# Shaping a nanobody against RimI

The target is ribosomal protein S18 acetylase RimI from Ruminococcus.

Target sequence: MDITITPVTAENAEIAGRIIYDAWGETYRGLMPDDVLDGRSLERCVGRARENCGNYRLAFADGEAAGTVAVLPQAREFCTHADSGEIVALYVLKRFQRQGVGKALVKAAADALGRDKITLFVLKGNDNAAWFYKAMGFEFTGKELCENGMTDLEMIYFKRKK

Starting nanobody, numbered sequentially along the chain: EVQLVESGGGLVQAGGSLRLSCAASGRTFSIGAMGWFRQAPGKERTFVARINWKDGNTYYADSVKGRFTISRDNAKNTVYLQMNSLKPEDTAIYYCAAIDSSNRHEINLYWGQGTQVTVSS

Folding the sequences together gives this model.
């Protein structure tokens, strides 16, 4: 399987937005309240990706769009480590899972962030994501944030020096 | 849809001062932070200052530290940038930015249209 990582641009942002929209439906049904899931729109997902396209990367597997990652170069105000980058979202379409796409996206995110530390949140109950990030070297910080009927668990990765 | 409206730009002599304002309006959102970026002609947009909404902690680019002060009015969803001791190199379009932190799994980053600041020698 050939995995290619590309930047998101105004021209391909619809692809990233669609992956995010579809992956939420595949991933979070039964873990998030139905009104949160049903209140999303494809148009807003695409619009966010287009307006902030430099924060996104796309993964293609054998020429098909397979996943996306969205990052912030500086972690948001609620993160434990202020001097870290943040992976805000990472999604691999179900049919491309367990084939190295997620690992390639984590690497692309780390390269794009250029930080010694990387923070992210995993929704409580999303055990597959938690195990994936543990395998990538992330550890739970012990911070939990609960809002809108969802509990998010903070994880951190410390990049090794060369 | 969230709208950010900047004001307070203009022409000023080197050594002078300006105060920028940015008000957030539109649909309800949960502000995590607001801040300012600037873009000089032919250059990339660069960070200037940020204020975290909840704890009020501030962050500044090294090039403006000690000269610029960011502040907020939570009741009006407004951020201010007091720019003192202005230099010709501060000439740029200044963009307000806001991040909505209500959903941790999405980037909800909003930008204003920008306000021109010109510092003459």
């Amino acid at each position: 399987m050939d995995i290619t990582i590309t930047p998101v641009t105004a021209e391909n942002a619809e692809i990233a937005g669609r992956i995010i929209y579809d992956a939420w439906g595949e991933t979070y049904r039964g873990l998030m309240p139905d009104d949160v899931l049903d209140g999303r729109s494809l148009e807003r997902c695409v619009g966010r990706a287009r307006e902030n396209c430099g924060n996104y990367r796309l993964a293609f597997a054998d020429g098909e769009a397979a996943g996306t990652v969205a990052v912030l170069p500086q972690a948001r105000e609620f993160c434990t480590h202020a001097d870290s980058g943040e992976i805000v979202a990472l999604y691999v379409l179900k049919r491309f899972q367990r084939q190295g796409v997620g690992k390639a996206l984590v690497k692309a995110a780390a390269d794009a962030l250029g930080r010694d530390k990387i923070t992210l949140f995993v929704l409580k109950g999303n055990d597959n994501a938690a195990w994936f990030y543990k395998a990538m070297g992330f550890e739970f910080t012990g911070k939990e944030l609960c809002e809108n009927g969802m509990t998010d668990l903070e994880m951190i990765y410390f990049k090794r020096k060369k | 849809e969230v709208q950010l409206v900047e004001s307070g730009g203009g022409l000023v002599q080197a050594g002078g001062s300006l105060r920028l304002s940015c008000a957030a309006s539109g649909r309800t959102f949960s502000i995590g932070a607001m801040g300012w970026f600037r873009q000089a002609p032919g250059k990339e947009r660069t960070f200037v200052a940020r204020i975290n909404w909840k704890d009020g902690n501030t962050y500044y680019a090294d090039s403006v530290k000690g000269r610029f002060t960011i502040s907020r009015d939570n009741a009006k969803n407004t951020v201010y940038l007091q720019m003192n001791s202005l230099k010709p190199e501060d000439t740029a379009i200044y963009y307000c930015a806001a991040i909505d932190s209500s959903n941790r799994h999405e980037i909800n980053l909003y930008w204003g249209q920008g306000t021109q600041v010109t510092v003459s020698s």

Every structure and binding outcome here comes from computation, and none has been measured.

## The target's R76 loop and the surfaces around it

The first candidate makes G32->F and R104->N in the starting nanobody. G32 only grazes target E77, while R104 forms salt bridges with target E147 and D152 and lies against F78, F121 and L145. Is binding lost?

Prediction: Yes, it declines sharply. No reliable pose emerges, so contacts cannot explain the loss. The starting design remains the current lead.

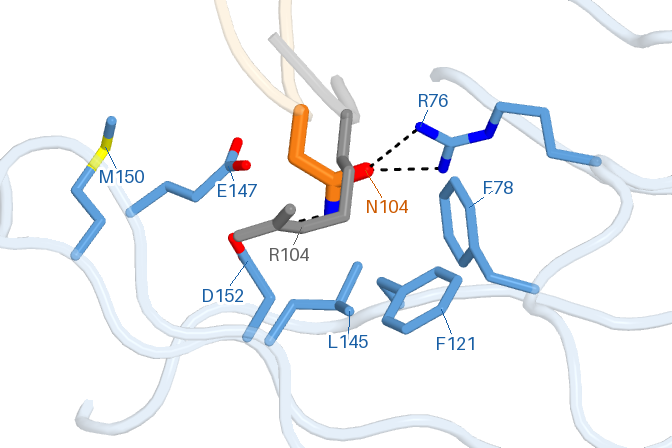
R104->N near target F78, E147 and D152, with the old side chain gray, the new one orange and target residues blue. Only one of the repeated predictions is pictured each time, with dashes for its possible hydrogen bonds; the discussion ignores those that don't recur across predictions.

Next come R50->K in CDR2 and S101->G in CDR3. R50 brushes target Q74 and A75, and S101 hydrogen-bonds to target E77. Is the pair enhancing, neutral or detrimental?

Prediction: Detrimental. K50 gains a hydrogen bond to the backbone of target A75, but glycine loses the bond to E77, which may matter more.

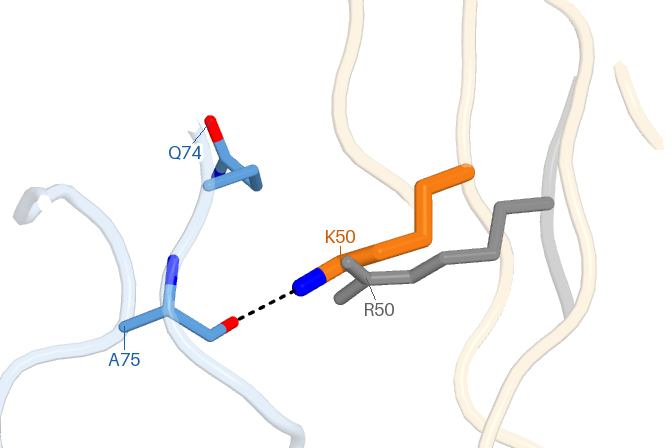
R50->K beside target Q74 and A75.

In CDR3, H105 hydrogen-bonds to target D152, and E106 forms a salt bridge with target R48. Is a candidate with H105->T and E106->M at least as good as the current lead?

Prediction: No, it falls short. T105 rests against target W24, and M106 against target C45 and R48. This packing seems a poor trade for the two polar links.

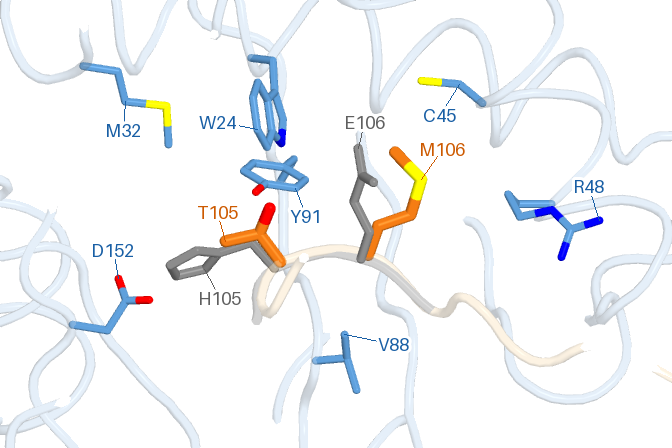
H105->T and E106->M among target W24, C45, R48 and D152.

Neither A33 in CDR1 nor K54 in CDR2 touches the target consistently. With A33->I and K54->R, does the nanobody bind more tightly than the current lead?

Prediction: Yes, far more tightly, and this becomes the current lead. I33 settles against target R76 and E77, while R54 forms a salt bridge with E77. Binder F37 and Y59 also reach target P73 and D83. Better filling and charge pairing along this loop could both contribute.

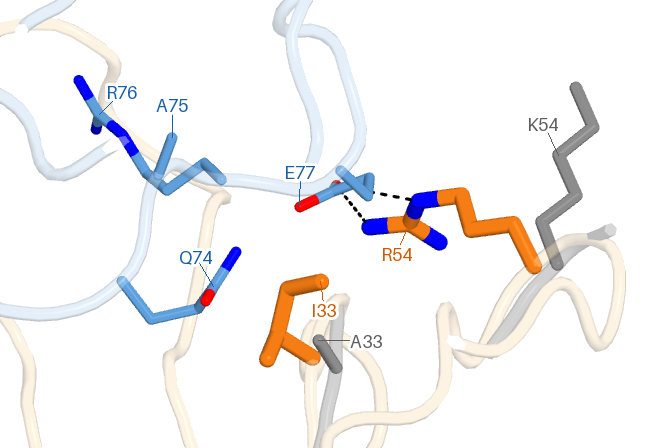
A33->I and K54->R near target R76 and E77, with the old binder laid onto the new pose.

## The patch around target R48, L72 and V88

Say we introduce G32->W and I107->T. G32 skims target E77, while I107 in CDR3 nestles among target A70, V71, L72 and V88. Gain, loss or no real change?

Prediction: A large loss, with no dependable pose. Tryptophan may crowd CDR1, and polar threonine may suit the greasy patch poorly, but neither idea can be checked against contacts.

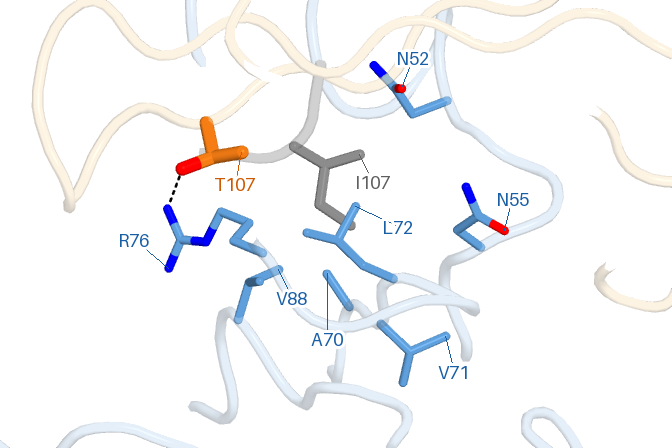
I107->T beside target A70, V71, L72 and V88.

E106 now pairs with target R44 and R48, and L109 in CDR3 leans on target L72 and P73. What is the effect of E106->M with L109->F?

Prediction: Negative, and strongly so. M106 touches target W24 and R48 but cannot form salt bridges, and F109 keeps only target L72. Both candidates carrying M106 fare worse, hinting that the negative charge is useful.

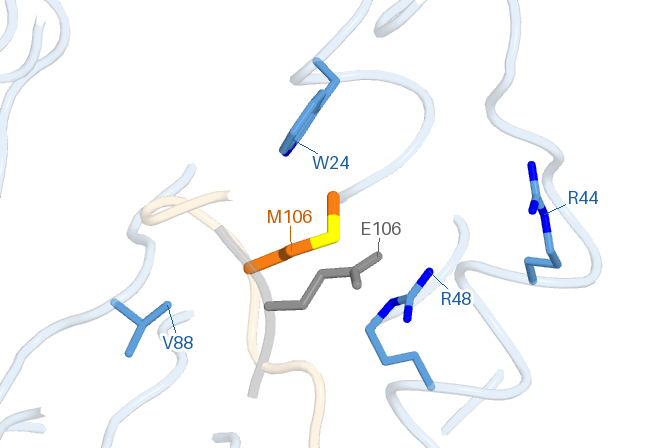
E106->M near target W24, R44 and R48.

I33->A removes the bulk lying against target R76 and E77, and L109->I reshapes the side chain on target L72 and P73. Is binding lost?

Prediction: Yes, it drops steeply. Both new residues make only glancing contact. Alanine is probably too short, and isoleucine, which branches closer to the backbone than leucine, may fit less well.

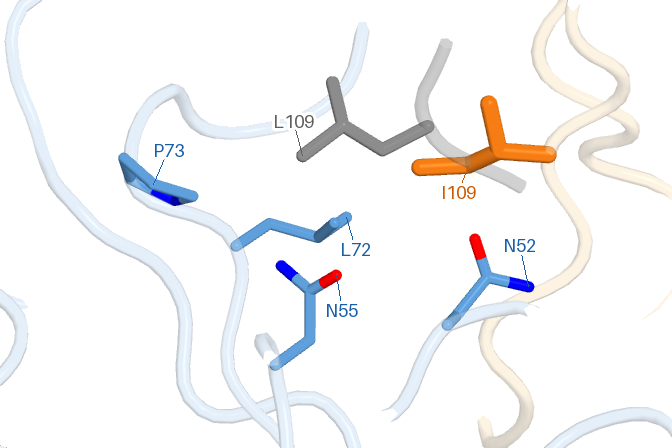
L109->I beside target N52, L72 and P73.

## Polar contacts from CDR2 and CDR3

R104 holds its salt bridges to target E147 and D152, while N108 lightly touches target R48 and N52. Is R104->N with N108->G enhancing, neutral or detrimental?

Prediction: Highly detrimental. N104 makes no lasting contact, and G108 just brushes target R48. Short, neutral asparagine apparently cannot replace arginine at the acidic pair, though glycine may also loosen CDR3.

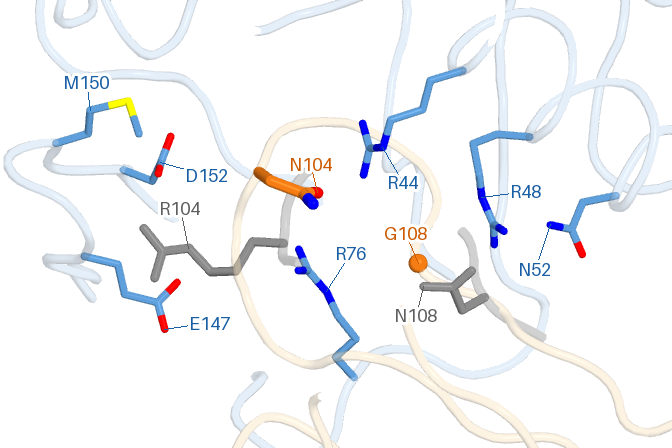
R104->N and N108->G with target R48, N52, E147 and D152.

Binder N52 hydrogen-bonds to the backbone of target E77, and E106 bridges target R44 and R48. We need to match the current lead at least. Does N52->T with E106->D clear that bar?

Prediction: No, it falls short. T52 touches target E77 without the hydrogen bond, and D106 pairs only with target R48. Aspartate keeps the charge but is one carbon shorter, so reach may matter too.

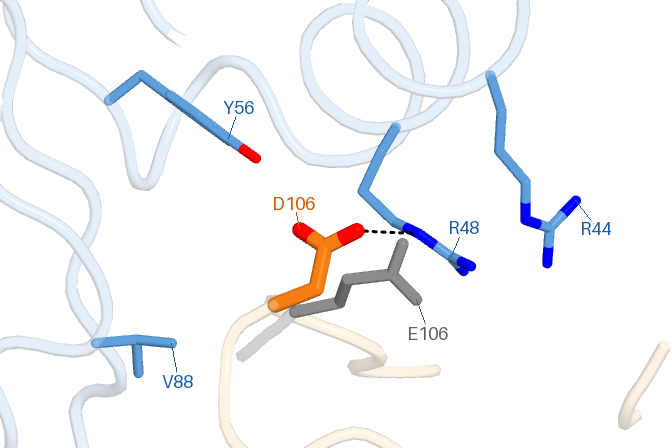
E106->D near target R44 and R48.

G32 makes faint contact with target E77, and R50 rests on target Q74. Does a candidate with G32->A and R50->N bind more tightly than the current lead?

Prediction: No, far less tightly, and its pose is uncertain. Phenylalanine, tryptophan and now alanine at binder position 32 share this result. The backbone may need glycine there, although a second mutation is present each time.

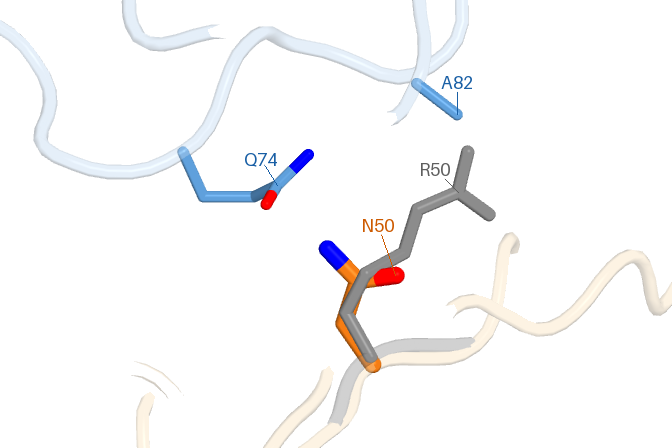
R50->N near target Q74 and A82, with the variant laid onto the earlier design's pose.

## CDR3 between target D152 and R76

Suppose we make two conservative mutations, S101->T and R104->K. S101 hydrogen-bonds to target E77, and R104 pairs with target E147 and D152. Gain, loss or no real change?

Prediction: A large loss, without a trustworthy pose to explain it. Lysine lacks arginine's broad, flat hydrogen-bonding group, and threonine adds a methyl, so either could disturb a close fit.

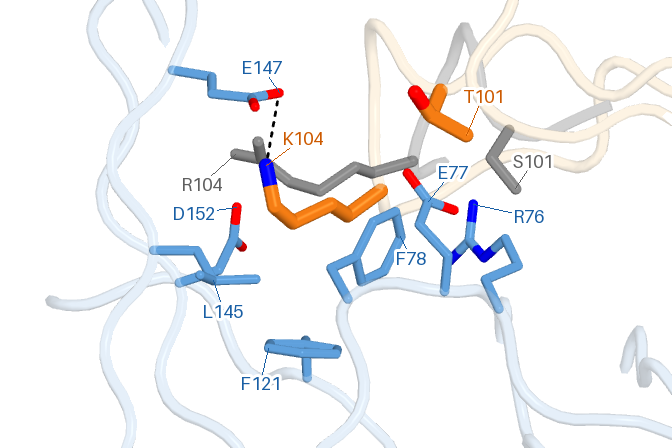
R104->K and S101->T among target E77, F78, E147 and D152.

H105 now lies against target W24. I107 contacts target A70, V71, L72 and V88, and its backbone bonds to target N52. What do H105->R and I107->P do to binding?

Prediction: Positive. Both join I33 and R54 in the current lead. R105 touches target W24 and M32 and forms a salt bridge with D152. P107 sits against target L72, R76 and V88, with a backbone hydrogen bond to R48. The added charge pair may help, as may proline's stiffening of CDR3, but their shares cannot be separated.

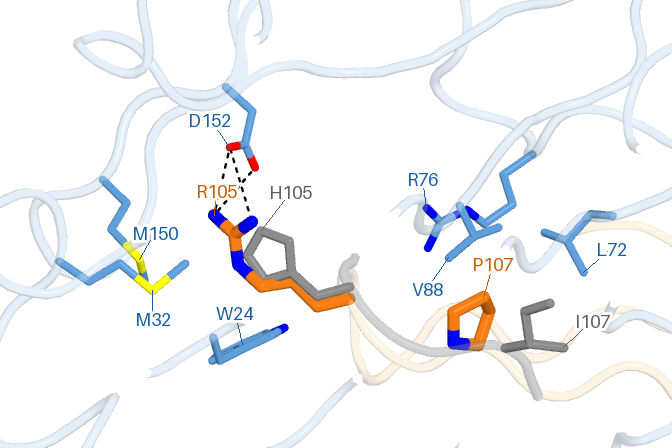
I107->P and H105->R among target W24, M32, L72, V88 and D152.

S101 still bonds to target E77, and R104 still bridges target E147 and D152. Is binding lost with S101->Y and R104->N?

Prediction: Yes, by a wide margin. Y101 keeps a hydrogen bond to target E77 and lies along R76 and F78. N104 touches target E147, but both of its predecessor's salt bridges are gone, which is the likelier cost.

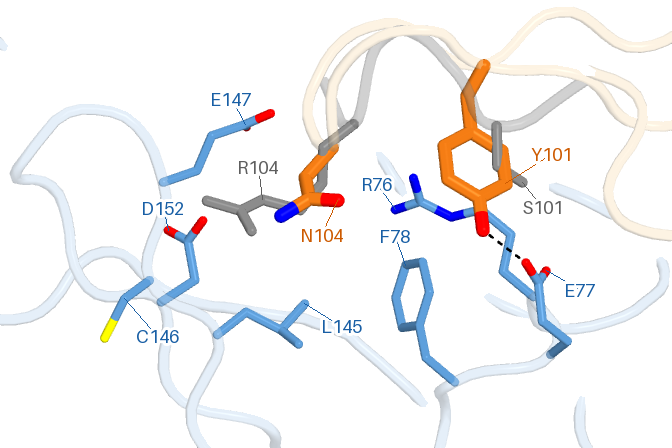
R104->N and S101->Y near target R76, E77, F78 and E147.

R50 touches target Q74, and I99 in CDR3 sits against target Q74 and R76. Would you class R50->Y with I99->L as enhancing, neutral or detrimental?

Prediction: Strongly detrimental. Y50 hydrogen-bonds to target Q74 and the backbone of A82, and L99 contacts target L72 and R76. These contacts do not explain the drop. Elsewhere, binder F47 and Y59 lose target R115 and D83, perhaps reflecting a shifted fit.

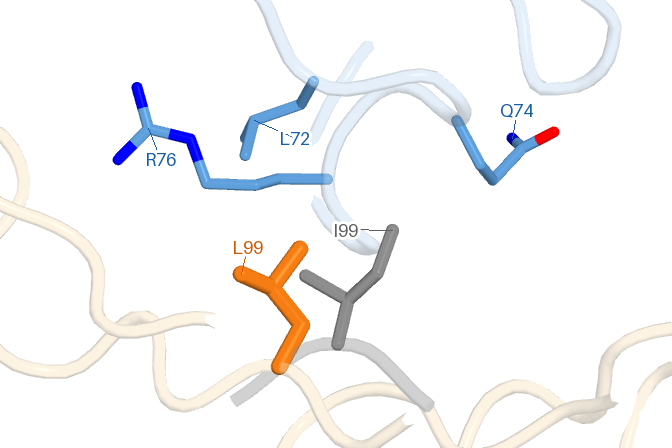
I99->L beside target L72, Q74 and R76.

I99->S shrinks the side chain on target Q74 and R76. R105->H restores histidine where arginine meets target W24, M32 and D152. Does this candidate at least equal the current lead?

Prediction: No, it falls far short. S99 scarcely reaches target R76. H105 remains well surrounded, but has a hydrogen bond to target D152 in place of the salt bridge. Lost packing and weaker charge pairing are both plausible causes.

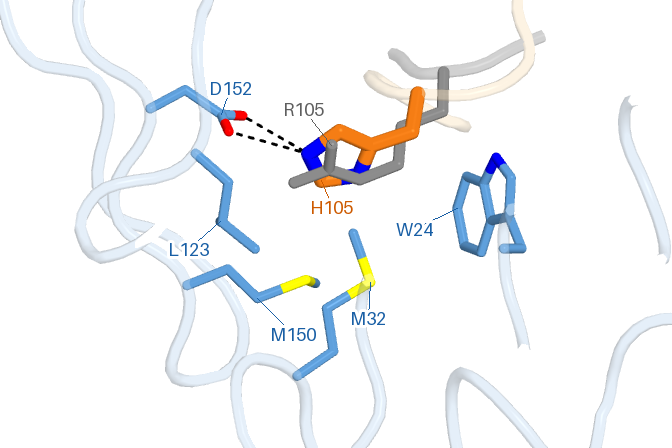
R105->H among target W24, M32, M150 and D152.

## Along the target loop from P73 to F78

I33 rests on target R76 and E77, while N103 in CDR3 only skims target R44 and R76. Do I33->A and N103->D give tighter binding than the current lead?

Prediction: No, binding is weaker. A33 hardly reaches target E77, and D103 forms no salt bridge despite nearby target R48 and R76. This second setback with alanine supports a packing role for I33, without isolating it.

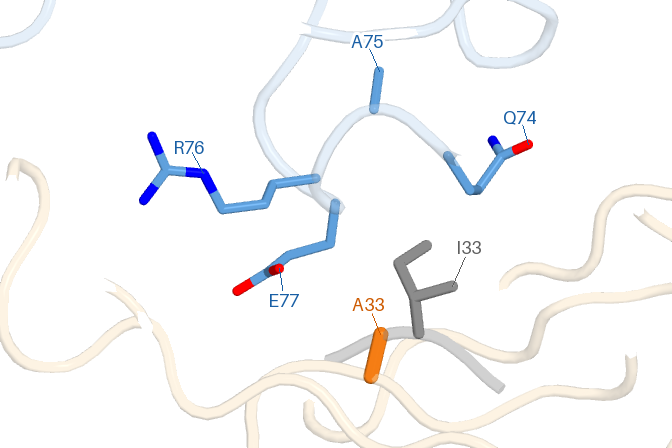
I33->A beside target R76 and E77.

Say we engineer I33->L and L109->E. I33 contacts target R76 and E77, and L109 now lies on target P73. Gain, loss or no real change?

Prediction: A large loss. L33 keeps the same partners, while E109 leaves target P73, hydrogen-bonds to target N52 and N55, and presses against L72. Stripping water from a charge beside that leucine may cost more than the new bonds return.

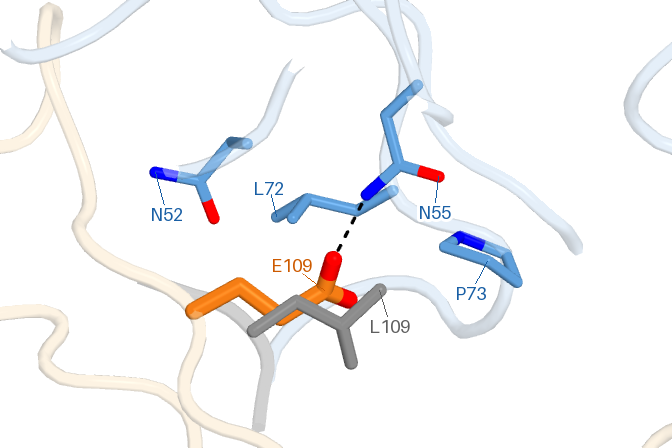
L109->E near target N52, N55, L72 and P73.

S101->Y and R104->Y replace the serine bonded to target E77 and the arginine paired with target E147 and D152. What is the effect?

Prediction: Negative, and heavily so. Y101 bonds to target E77, while Y104 lies against target F78 and L145 and hydrogen-bonds to D152. Contacts are plentiful, but they probably cannot replace arginine's salt bridges. The extra bulk at binder position 101 may also hurt.

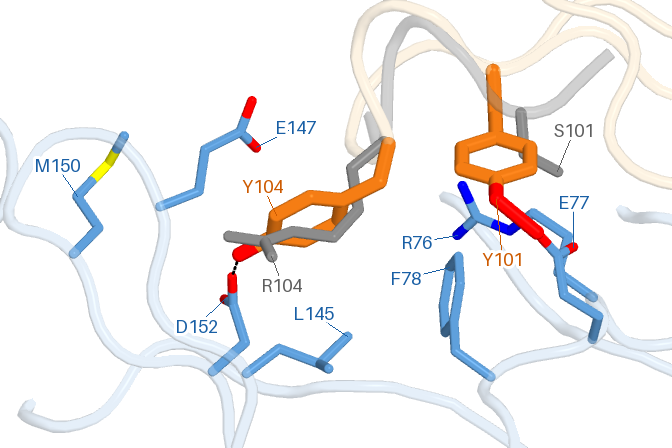
R104->Y and S101->Y among target E77, F78, L145, E147 and D152.

## The whole interface

The best design carries A33->I, K54->R, H105->R and I107->P. It has a confidently modelled interface and is predicted to bind far better than the starting nanobody.

Final sequence: EVQLVESGGGLVQAGGSLRLSCAASGRTFSIGIMGWFRQAPGKERTFVARINWRDGNTYYADSVKGRFTISRDNAKNTVYLQMNSLKPEDTAIYYCAAIDSSNRREPNLYWGQGTQVTVSS

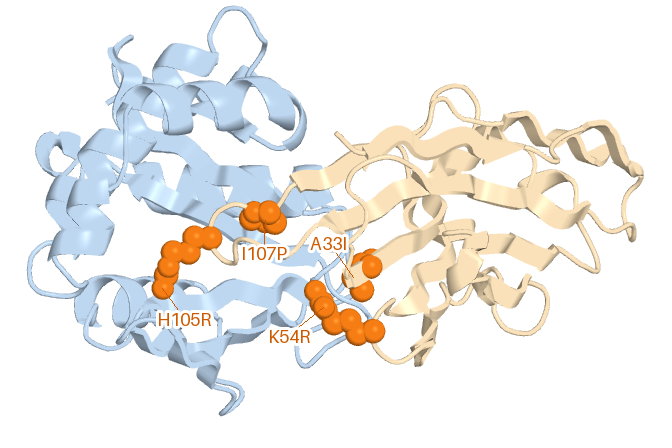
The final complex, with the target pale blue, the binder pale orange and side chains that differ from the start as orange spheres.

What does RimI want from a binder? The mutations all come in pairs, so the preference at any one position is an inference.

The predictions favor matching charges in CDR3. Binder R104 pairs with target E147 and D152, R105 adds another bridge to D152, and binder E106 reaches target R44 and R48. Every candidate replacing R104 fares far worse, even with lysine, and those with methionine or aspartate at 106 also lose ground.

Around target L72 to E77, the predictions favor snug nonpolar side chains: binder I33, I99, P107 and L109. Small polar residues, binder N52 and S101, add hydrogen bonds to target E77, while binder R50 rests on Q74. The case for binder R54 is less clear, since its salt bridge is not among the final design's contacts.

The predictions also favor keeping glycine at binder position 32. They argue against shrinking the side chains at 33 or 99, putting a negative charge at 109, or giving up salt bridges for extra packing. Even swaps between leucine and isoleucine call for caution, as every candidate containing one is predicted to bind far worse.